Mutations in a minibinder against an arylesterase

The target was an arylesterase from the Terrabacteria group.

Target sequence: MLNGFGNIFFFQHITAPFSHWFLNLGLKAAGWATAAVANTWLREELFSDLKAIDVPTLILHGIHDRVVPFQLGEVQGQSIMNSRLIPFEYSGHGLFYDEKDKFNEELTKFVEE

Starting binder: DDEFEFPLPDALFSEDSEVFVLRFPSTIIIAFRKKGKPLLVLIPFPPNTIVEFDEKKRRIIIRLRQ

Here is the predicted structure of the unmutated complex.
């Protein structure tokens, strides 16, 4: 279970030093502390920034993201009126590596619309 | 040593536009223009990372906070 911590951040690829650092952080953080940090991130994004965004917005988020839960992307998509959420079904946090081709394609399509 | 980077597509960088990268607690926002209109892309990043934008190389650089 803990050996998969790097896979949470980079779904398909990890480096040993990065994985070990993240693993140590996860072992030291109590479950309640991790939940409190996640709640703070969601609350701050919701209350300070999202509803004020009135320009076309593309939201990219890996479904398997265990560092920043996919739920944040869902809330962003529900709060930003002119937005699209593109789920990355085979990606964790590092979607620009896990699904590099899709990442680049979606950005290019968005710009060219 | 905990640095890593990835490129942004050239399509974001037109002759008449600038690209800005903004850091929020759990999100990186890439702001740019197409035909004079602003557009945003939101990508999740945890607060324990340092994110830099190298405009000349058109790359995002990520470092773990130590």
């Amino acid at each position: 279970m803990l050996n998969g911590f790097g896979n949470i951040f980079f779904f398909q690829h990890i480096t040993a030093p990065f994985s070990h650092w993240f693993l140590n952080l996860g072992l030291k953080a109590a479950g309640w502390a991790t939940a409190a940090v996640a709640n703070t991130w969601l609350r701050e994004e919701l209350f300070s920034d999202l509803k004020a965004i009135d320009v076309p917005t593309l939201i990219l988020h890996g479904i398997h993201d265990r560092v920043v839960p996919f739920q944040l992307g869902e809330v962003q998509g529900q709060s930003i009126m002119n937005s699209r959420l593109i789920p990355f079904e085979y990606s964790g946090h590092g979607l620009f590596y896990d699904e590099k081709d899709k990442f680049n394609e979606e950005l290019t399509k968005f710009v060219e619309e | 040593d905990d640095e890593f980077e990835f490129p942004l597509p050239d399509a974001l960088f037109s002759e008449d536009s600038e690209v800005f990268v903004l850091r929020f607690p759990s999100t990186i926002i890439i702001a740019f223009r197409k035909k004079g209109k602003p557009l945003l892309v939101l990508i999740p990043f945890p607060p324990n990372t340092i994110v830099e934008f190298d405009e000349k190389k058109r790359r995002i650089i990520i470092r773990l906070r130590q």

All structures and changes in binding described here were predicted by computation, and none was measured.

1. The first round made L39Q + P44M in binder strand 4, where L39 lay against target P56 and F110, and P44 against target H61 and V68. Predicted affinity was essentially unchanged, and the starting binder remained the working design. Glutamine kept the leucine's partners. Methionine added target I59, Q76 and a backbone hydrogen bond to L60, but binder T27 lost its bond to Q76, perhaps cancelling the gain.

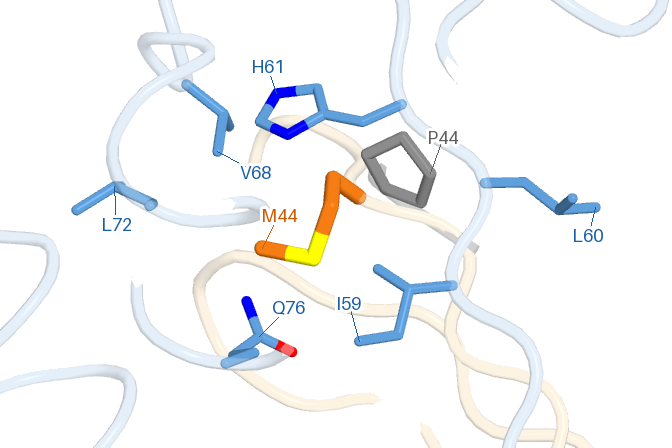
P44M near target H61, V68 and Q76, with the old side chain gray, the new one orange and target residues blue. In every panel, a dashed line is a polar contact in that particular model; only those that persist from model to model count as bonds in the text.

2. Round 2 combined F32W + P44Y + F45Q. Binder F32 had contacted target F110 and V111, P44 target H61 and V68, and F45 target F96. The variant was far inferior by the score. No reliable pose emerged, so crowding by the two larger rings was only a conjecture.

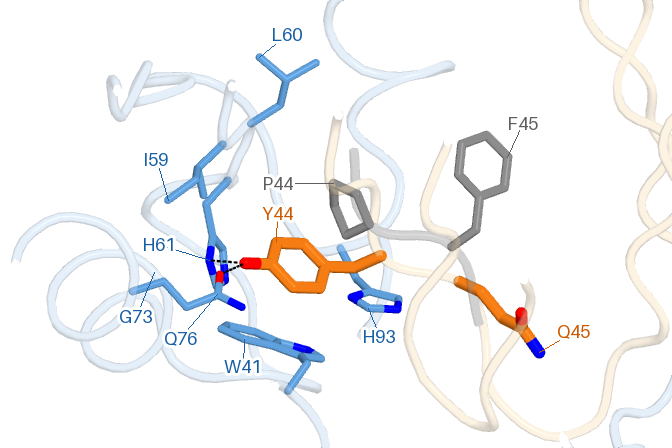
P44Y and F45Q near target H61, Q76 and H93.

3. In K34R + P38K, the outgoing lysine had rested on target V111 and the proline on target V55. Predicted affinity was higher, and this became the working design. Binder R34 hydrogen-bonded to the V111 backbone, while K38 only grazed target V55 and P56. Neighboring binder K37 also reached the backbone of target E113, so better polar contact with the target's C-terminal end may have helped.

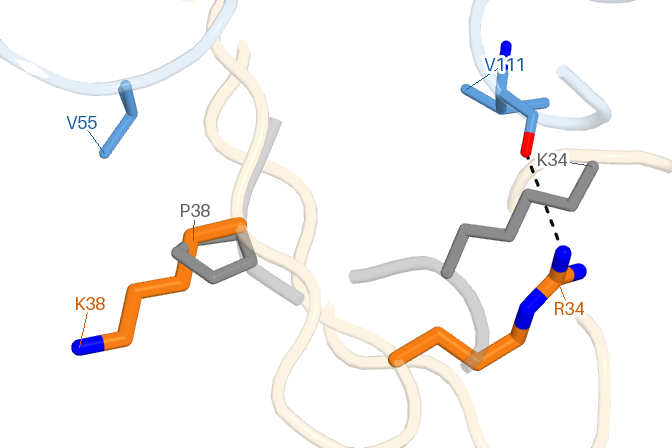
P38K and K34R beside target V55 and V111.

4. Next came S26A + L39R + Q66N. Binder S26 had touched target V68, and L39 target P56, F110 and V111; Q66 had no persistent partner. The modelled interface improved, and all three mutations were carried forward. Alanine kept V68, and asparagine stayed free. Arginine retained P56 and F110 and hydrogen-bonded to the backbone of target F110, V111 and E113. Its long stem and donor-rich tip suit the exposed carbonyls at a helix end, making it the likeliest contributor, although it was not tested alone.

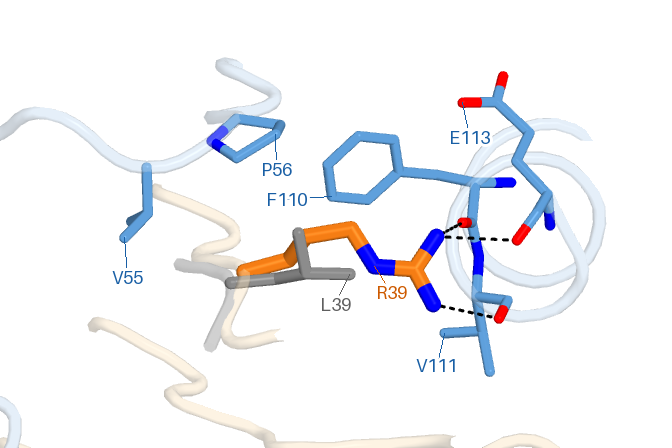
L39R among target P56, F110, V111 and E113.

5. F24W + R34M + P44L altered a phenylalanine with no regular partner, an arginine now only brushing target V111 and E112, and the proline against target H61, V68 and L95. The variant was predicted to bind much more weakly. Binder W24 met target D49, M34 met V111, and L44 exchanged L95 for L72 and Q76. The binder shifted, drawing its P9 off target T108 and V111, which may have outweighed the additions.

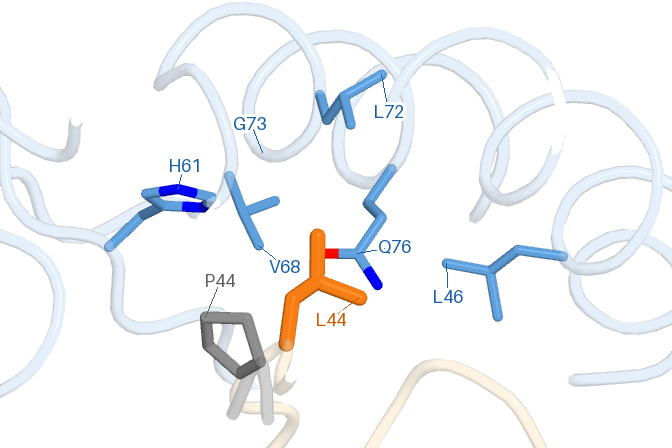
P44L near target H61, V68, L72 and Q76.

6. Round 6 made V21D + R39L + F45V. Binder V21 had no lasting contact, R39 bonded to the target's C-terminal backbone, and F45 lay on target F96. Predicted affinity was much lower. Leucine kept target P56 and F110 but could not supply arginine's hydrogen bonds, and valine traded F96 for a backbone bond to target H93. Aspartate made no contact, though as a poor strand former it might also have unsettled the binder.

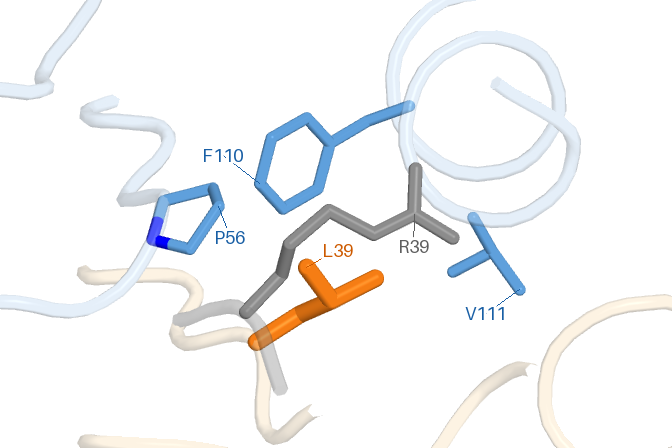
R39L beside target P56, F110 and V111.

7. P9W + F24L replaced the loop proline seated on target L107, T108 and V111, along with the unengaged F24. The modelled interface deteriorated sharply. Tryptophan found no stable partner, and leucine merely skimmed target W41. The compact proline probably fitted the helix surface and held its loop in a way the large ring could not.

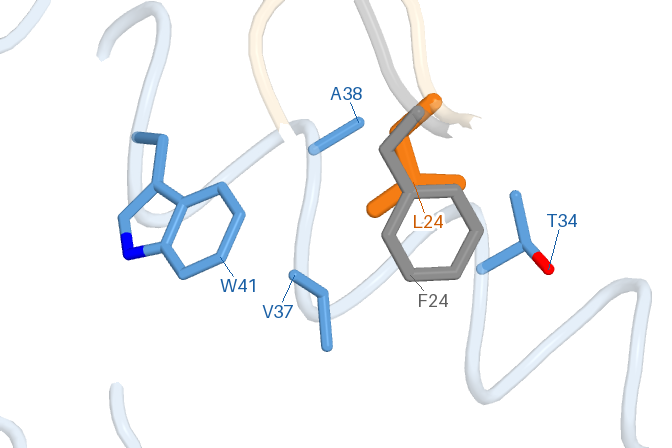
F24L near target V37 and W41.

8. P9I + F24N + I43V changed the same two positions, plus the isoleucine contacting target F103. This variant was far inferior by the score. Its placement could not be predicted reliably, leaving no contacts to explain the result, though it was again consistent with a need for proline at binder position 9.

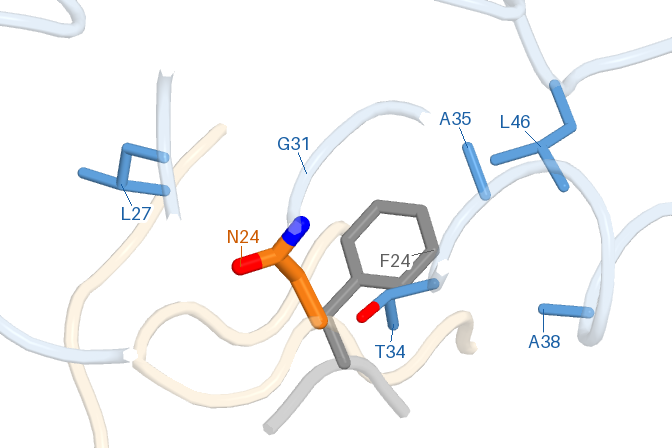
F24N near target T34, A35 and A38, with the variant laid onto the earlier design's pose.

9. In R23S + K38E + R39Y, binder R23 had no persistent partner, K38 lightly touched target E44, E45, V55 and P56, and R39 held the target's C-terminal backbone. Predicted affinity was lower. Serine stayed unengaged, while tyrosine kept target P56 and F110 without the hydrogen bonds. That loss was a plausible cause, as was placing a glutamate near two target glutamates.

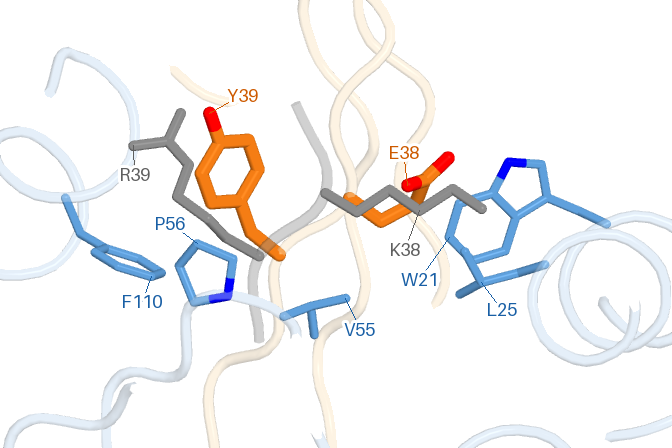
R39Y and K38E beside target V55, P56 and F110.

10. F45I + T49S + R65P changed three binder loop residues, of which only F45, against target F96, had a steady contact. The variant was predicted to bind more tightly and became the working design. Isoleucine only brushed target V68 and H93, and the other two remained unengaged. Binder P7 gained target N104 while P46 lost target V67, so the contacts offered no clear explanation.

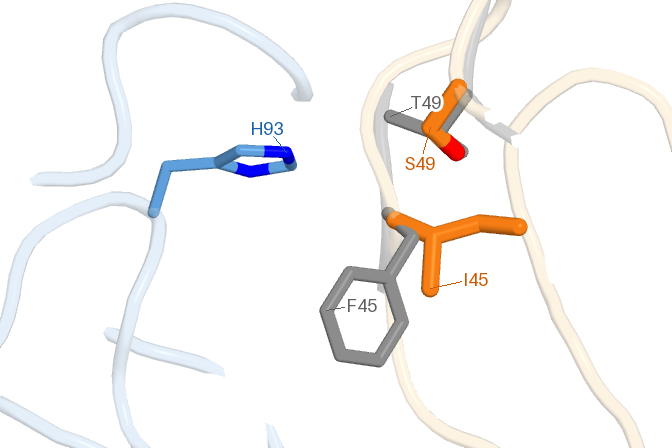
F45I and T49S with target H93.

11. Round 11 tested F4Y + F20R + L40A. Binder F4 had lain on target F96 and Y97, F20 had grazed target A30 and A33, and L40 had contacted target I53, V55 and T57. The score hardly moved, and the working design stood. Tyrosine kept both aromatic partners, and arginine found none. Alanine lost the side-chain packing but preserved backbone bonds to target P56 and L58, suggesting that strand pairing mattered most here.

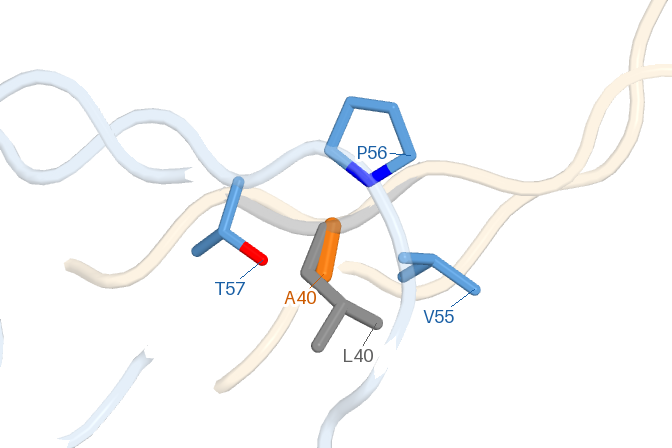
L40A alongside target V55, P56 and T57.

12. In L22Y + L42F + P44A, binder L22 had skimmed target F22, A33 and V37, L42 had touched target I59 and Q76, and P44 target H61, V68 and L95. Predicted affinity stayed level, and nothing was adopted. Tyrosine settled on target F22, and phenylalanine added target L50, I53, T57 and I80. Alanine kept H61 and gained a backbone bond to target L60, which may have offset its reduced packing.

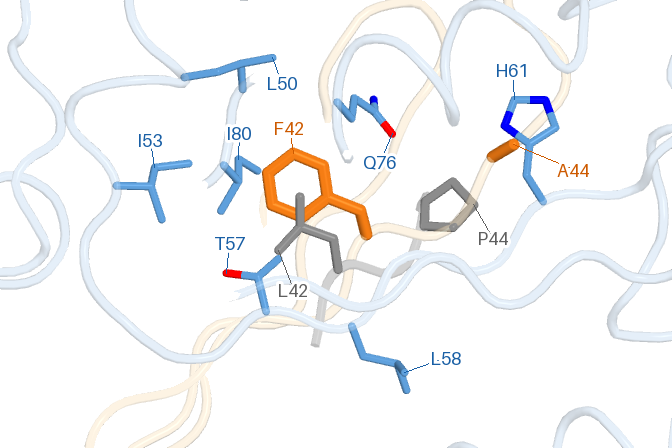
L42F and P44A among target L50, I53, H61, Q76 and I80.

13. L22F + A26G replaced that lightly engaged leucine and the alanine against target V68. The modelled interface deteriorated. The phenylalanine made broad contact, including target F11, I14, F22 and V37, but glycine scarcely reached V68 and binder V41 lost target L60. A looser loop and disturbed central packing may have cost more than the ring supplied.

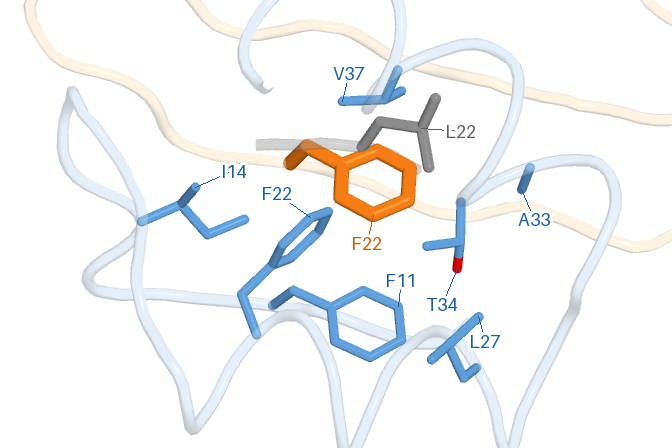
L22F among target F11, I14, F22 and V37.

14. V19W + L22F + P44W put large rings in place of an unengaged valine, the same leucine, and the proline against target H61, V68 and L95. Predicted affinity was far lower. Binder W19 met target F5 and G6, F22 met V37, and W44 hydrogen-bonded to H61 and reached Q76. Binder A26 left target V68, perhaps displaced by the bulk at position 44.

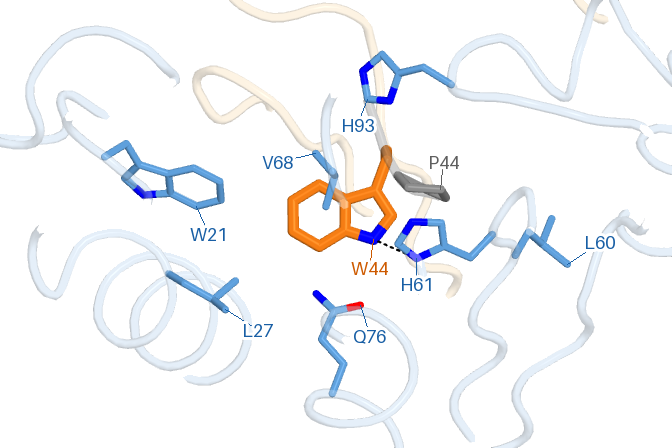
P44W near target H61, V68 and Q76.

15. P9Q + P44G removed two binder prolines, one on target L107, T108 and V111, the other on target H61, V68 and L95. The variant was predicted to bind far more weakly. Glutamine had no lasting contact, glycine made only a backbone bond to target L60, and binder F6 lost target F96 and L107. Lost packing and added flexibility probably both contributed.

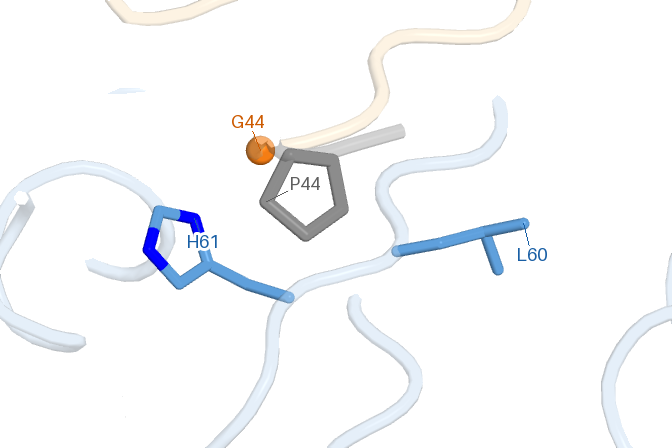
P44G beside target L60 and H61.

16. L12R + F53I changed a loop leucine on target V111 and a strand 5 phenylalanine without a regular partner. The modelled interface deteriorated markedly. Arginine touched target T108 and formed a salt bridge with E112, and isoleucine met target F10. However, binder F6 and P9 both lost target L107, suggesting that the charge pair did not compensate for disrupted nonpolar packing.

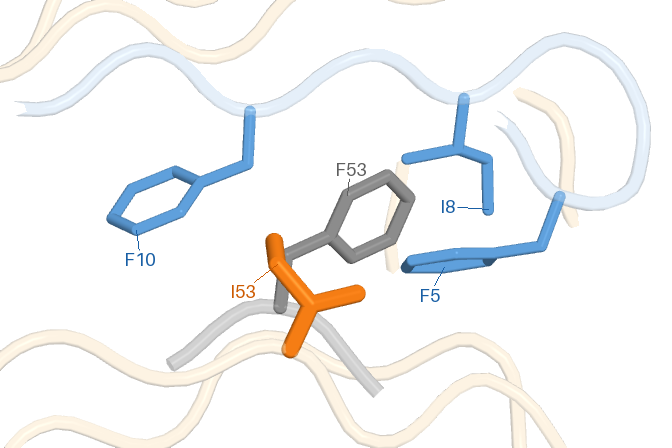
F53I near target F5, I8 and F10.

17. In F6Y + F20H + N48Y, binder F6 had contacted target F96, F103 and L107, F20 had grazed target A30 and A33, and N48 was unengaged. The variant was inferior by the score. Binder Y6 lost L107, H20 had no partner, and Y48 reached target V37. The added hydroxyl at position 6 may have suited its hydrophobic surroundings poorly.

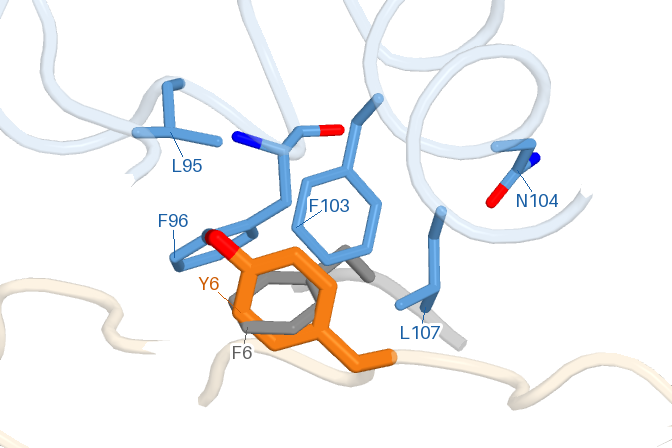
F6Y among target F96, F103 and L107.

18. F4P + F20L replaced the ring on target F96 and Y97 and the one skimming target A30 and A33. Predicted affinity was lower. Proline kept both partners and leucine gained target F9 and F11, so the contacts did not account for the decline. Proline may have distorted binder strand 1.

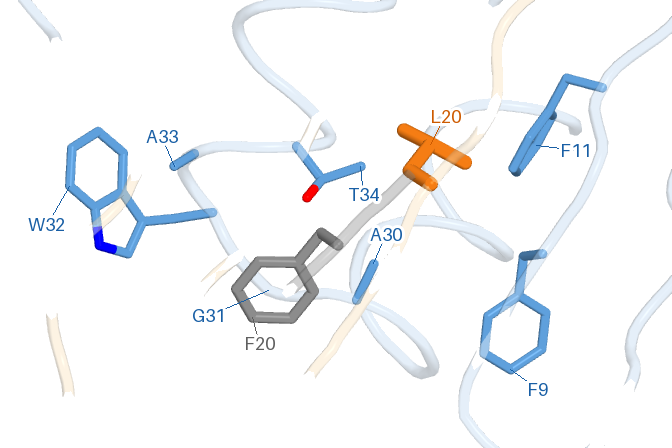
F20L near target F9, F11, A30 and A33.

19. F4M + L42F changed the phenylalanine on target F96 and Y97 and the leucine on target I59 and Q76. The modelled interface was about as good as before, and the working design was retained. Methionine kept only F96, while phenylalanine again added target L50, I53, T57 and I80. This site apparently had room for a ring, though any benefit may have been masked by the accompanying mutation.

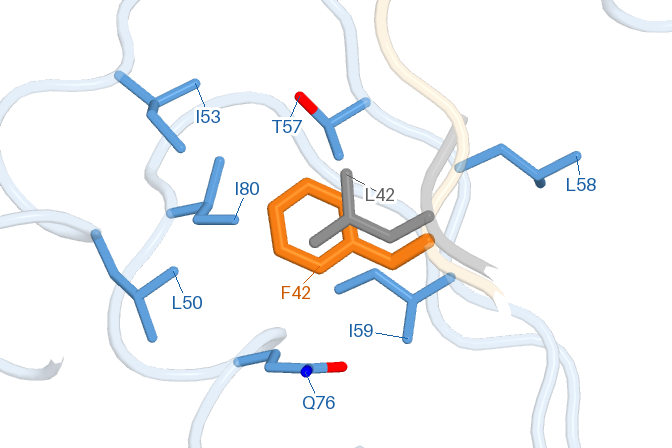
L42F among target L50, I53, T57, I59, Q76 and I80.

The best design was that of round 10, carrying S26A + K34R + P38K + L39R + F45I + T49S + R65P + Q66N. It was far superior to the start by the score, and its interface was predicted with confidence.

Final binder: DDEFEFPLPDALFSEDSEVFVLRFPATIIIAFRRKGKKRLVLIPIPPNSIVEFDEKKRRIIIRLPN

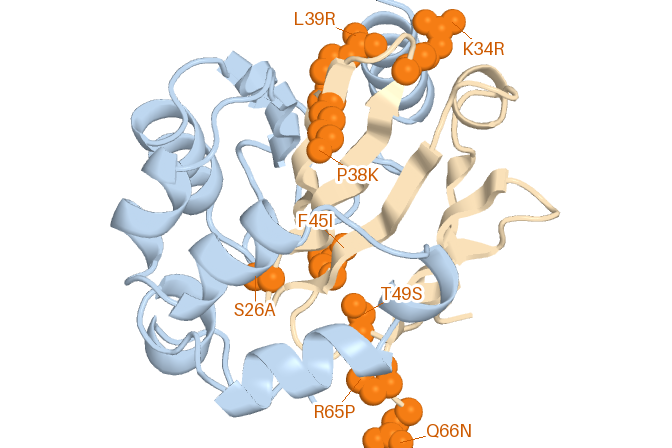
The final complex, with the target pale blue, the binder pale orange and the side chains that differ from the start as orange spheres.

The predictions favored a binder strand paired through positions 40 and 42 with the backbone of target P56, L58 and L60. Side chains there had some latitude, with alanine tolerated at 40 and phenylalanine at 42. Beside this strand, nonpolar binder residues F6, P9, L12, F32, V41 and I43 covered target F96, F103, L107, F110 and V111, while position 4 accepted phenylalanine, tyrosine or methionine against F96. Arginine was preferred at binder position 39, where it could bond to the target's C-terminal backbone. At 44, proline suited target H61 and V68, with alanine and methionine also tolerated.

The predictions argued against replacing binder P9 or F24, placing large rings, leucine or glycine at 44, and making positions 6 or 12 more polar, although each of these changes came with other mutations. New contacts with the target's N-terminal region brought no predicted gain, so preserving the paired strand and the packing on the C-terminal helix appeared to matter more than enlarging the interface.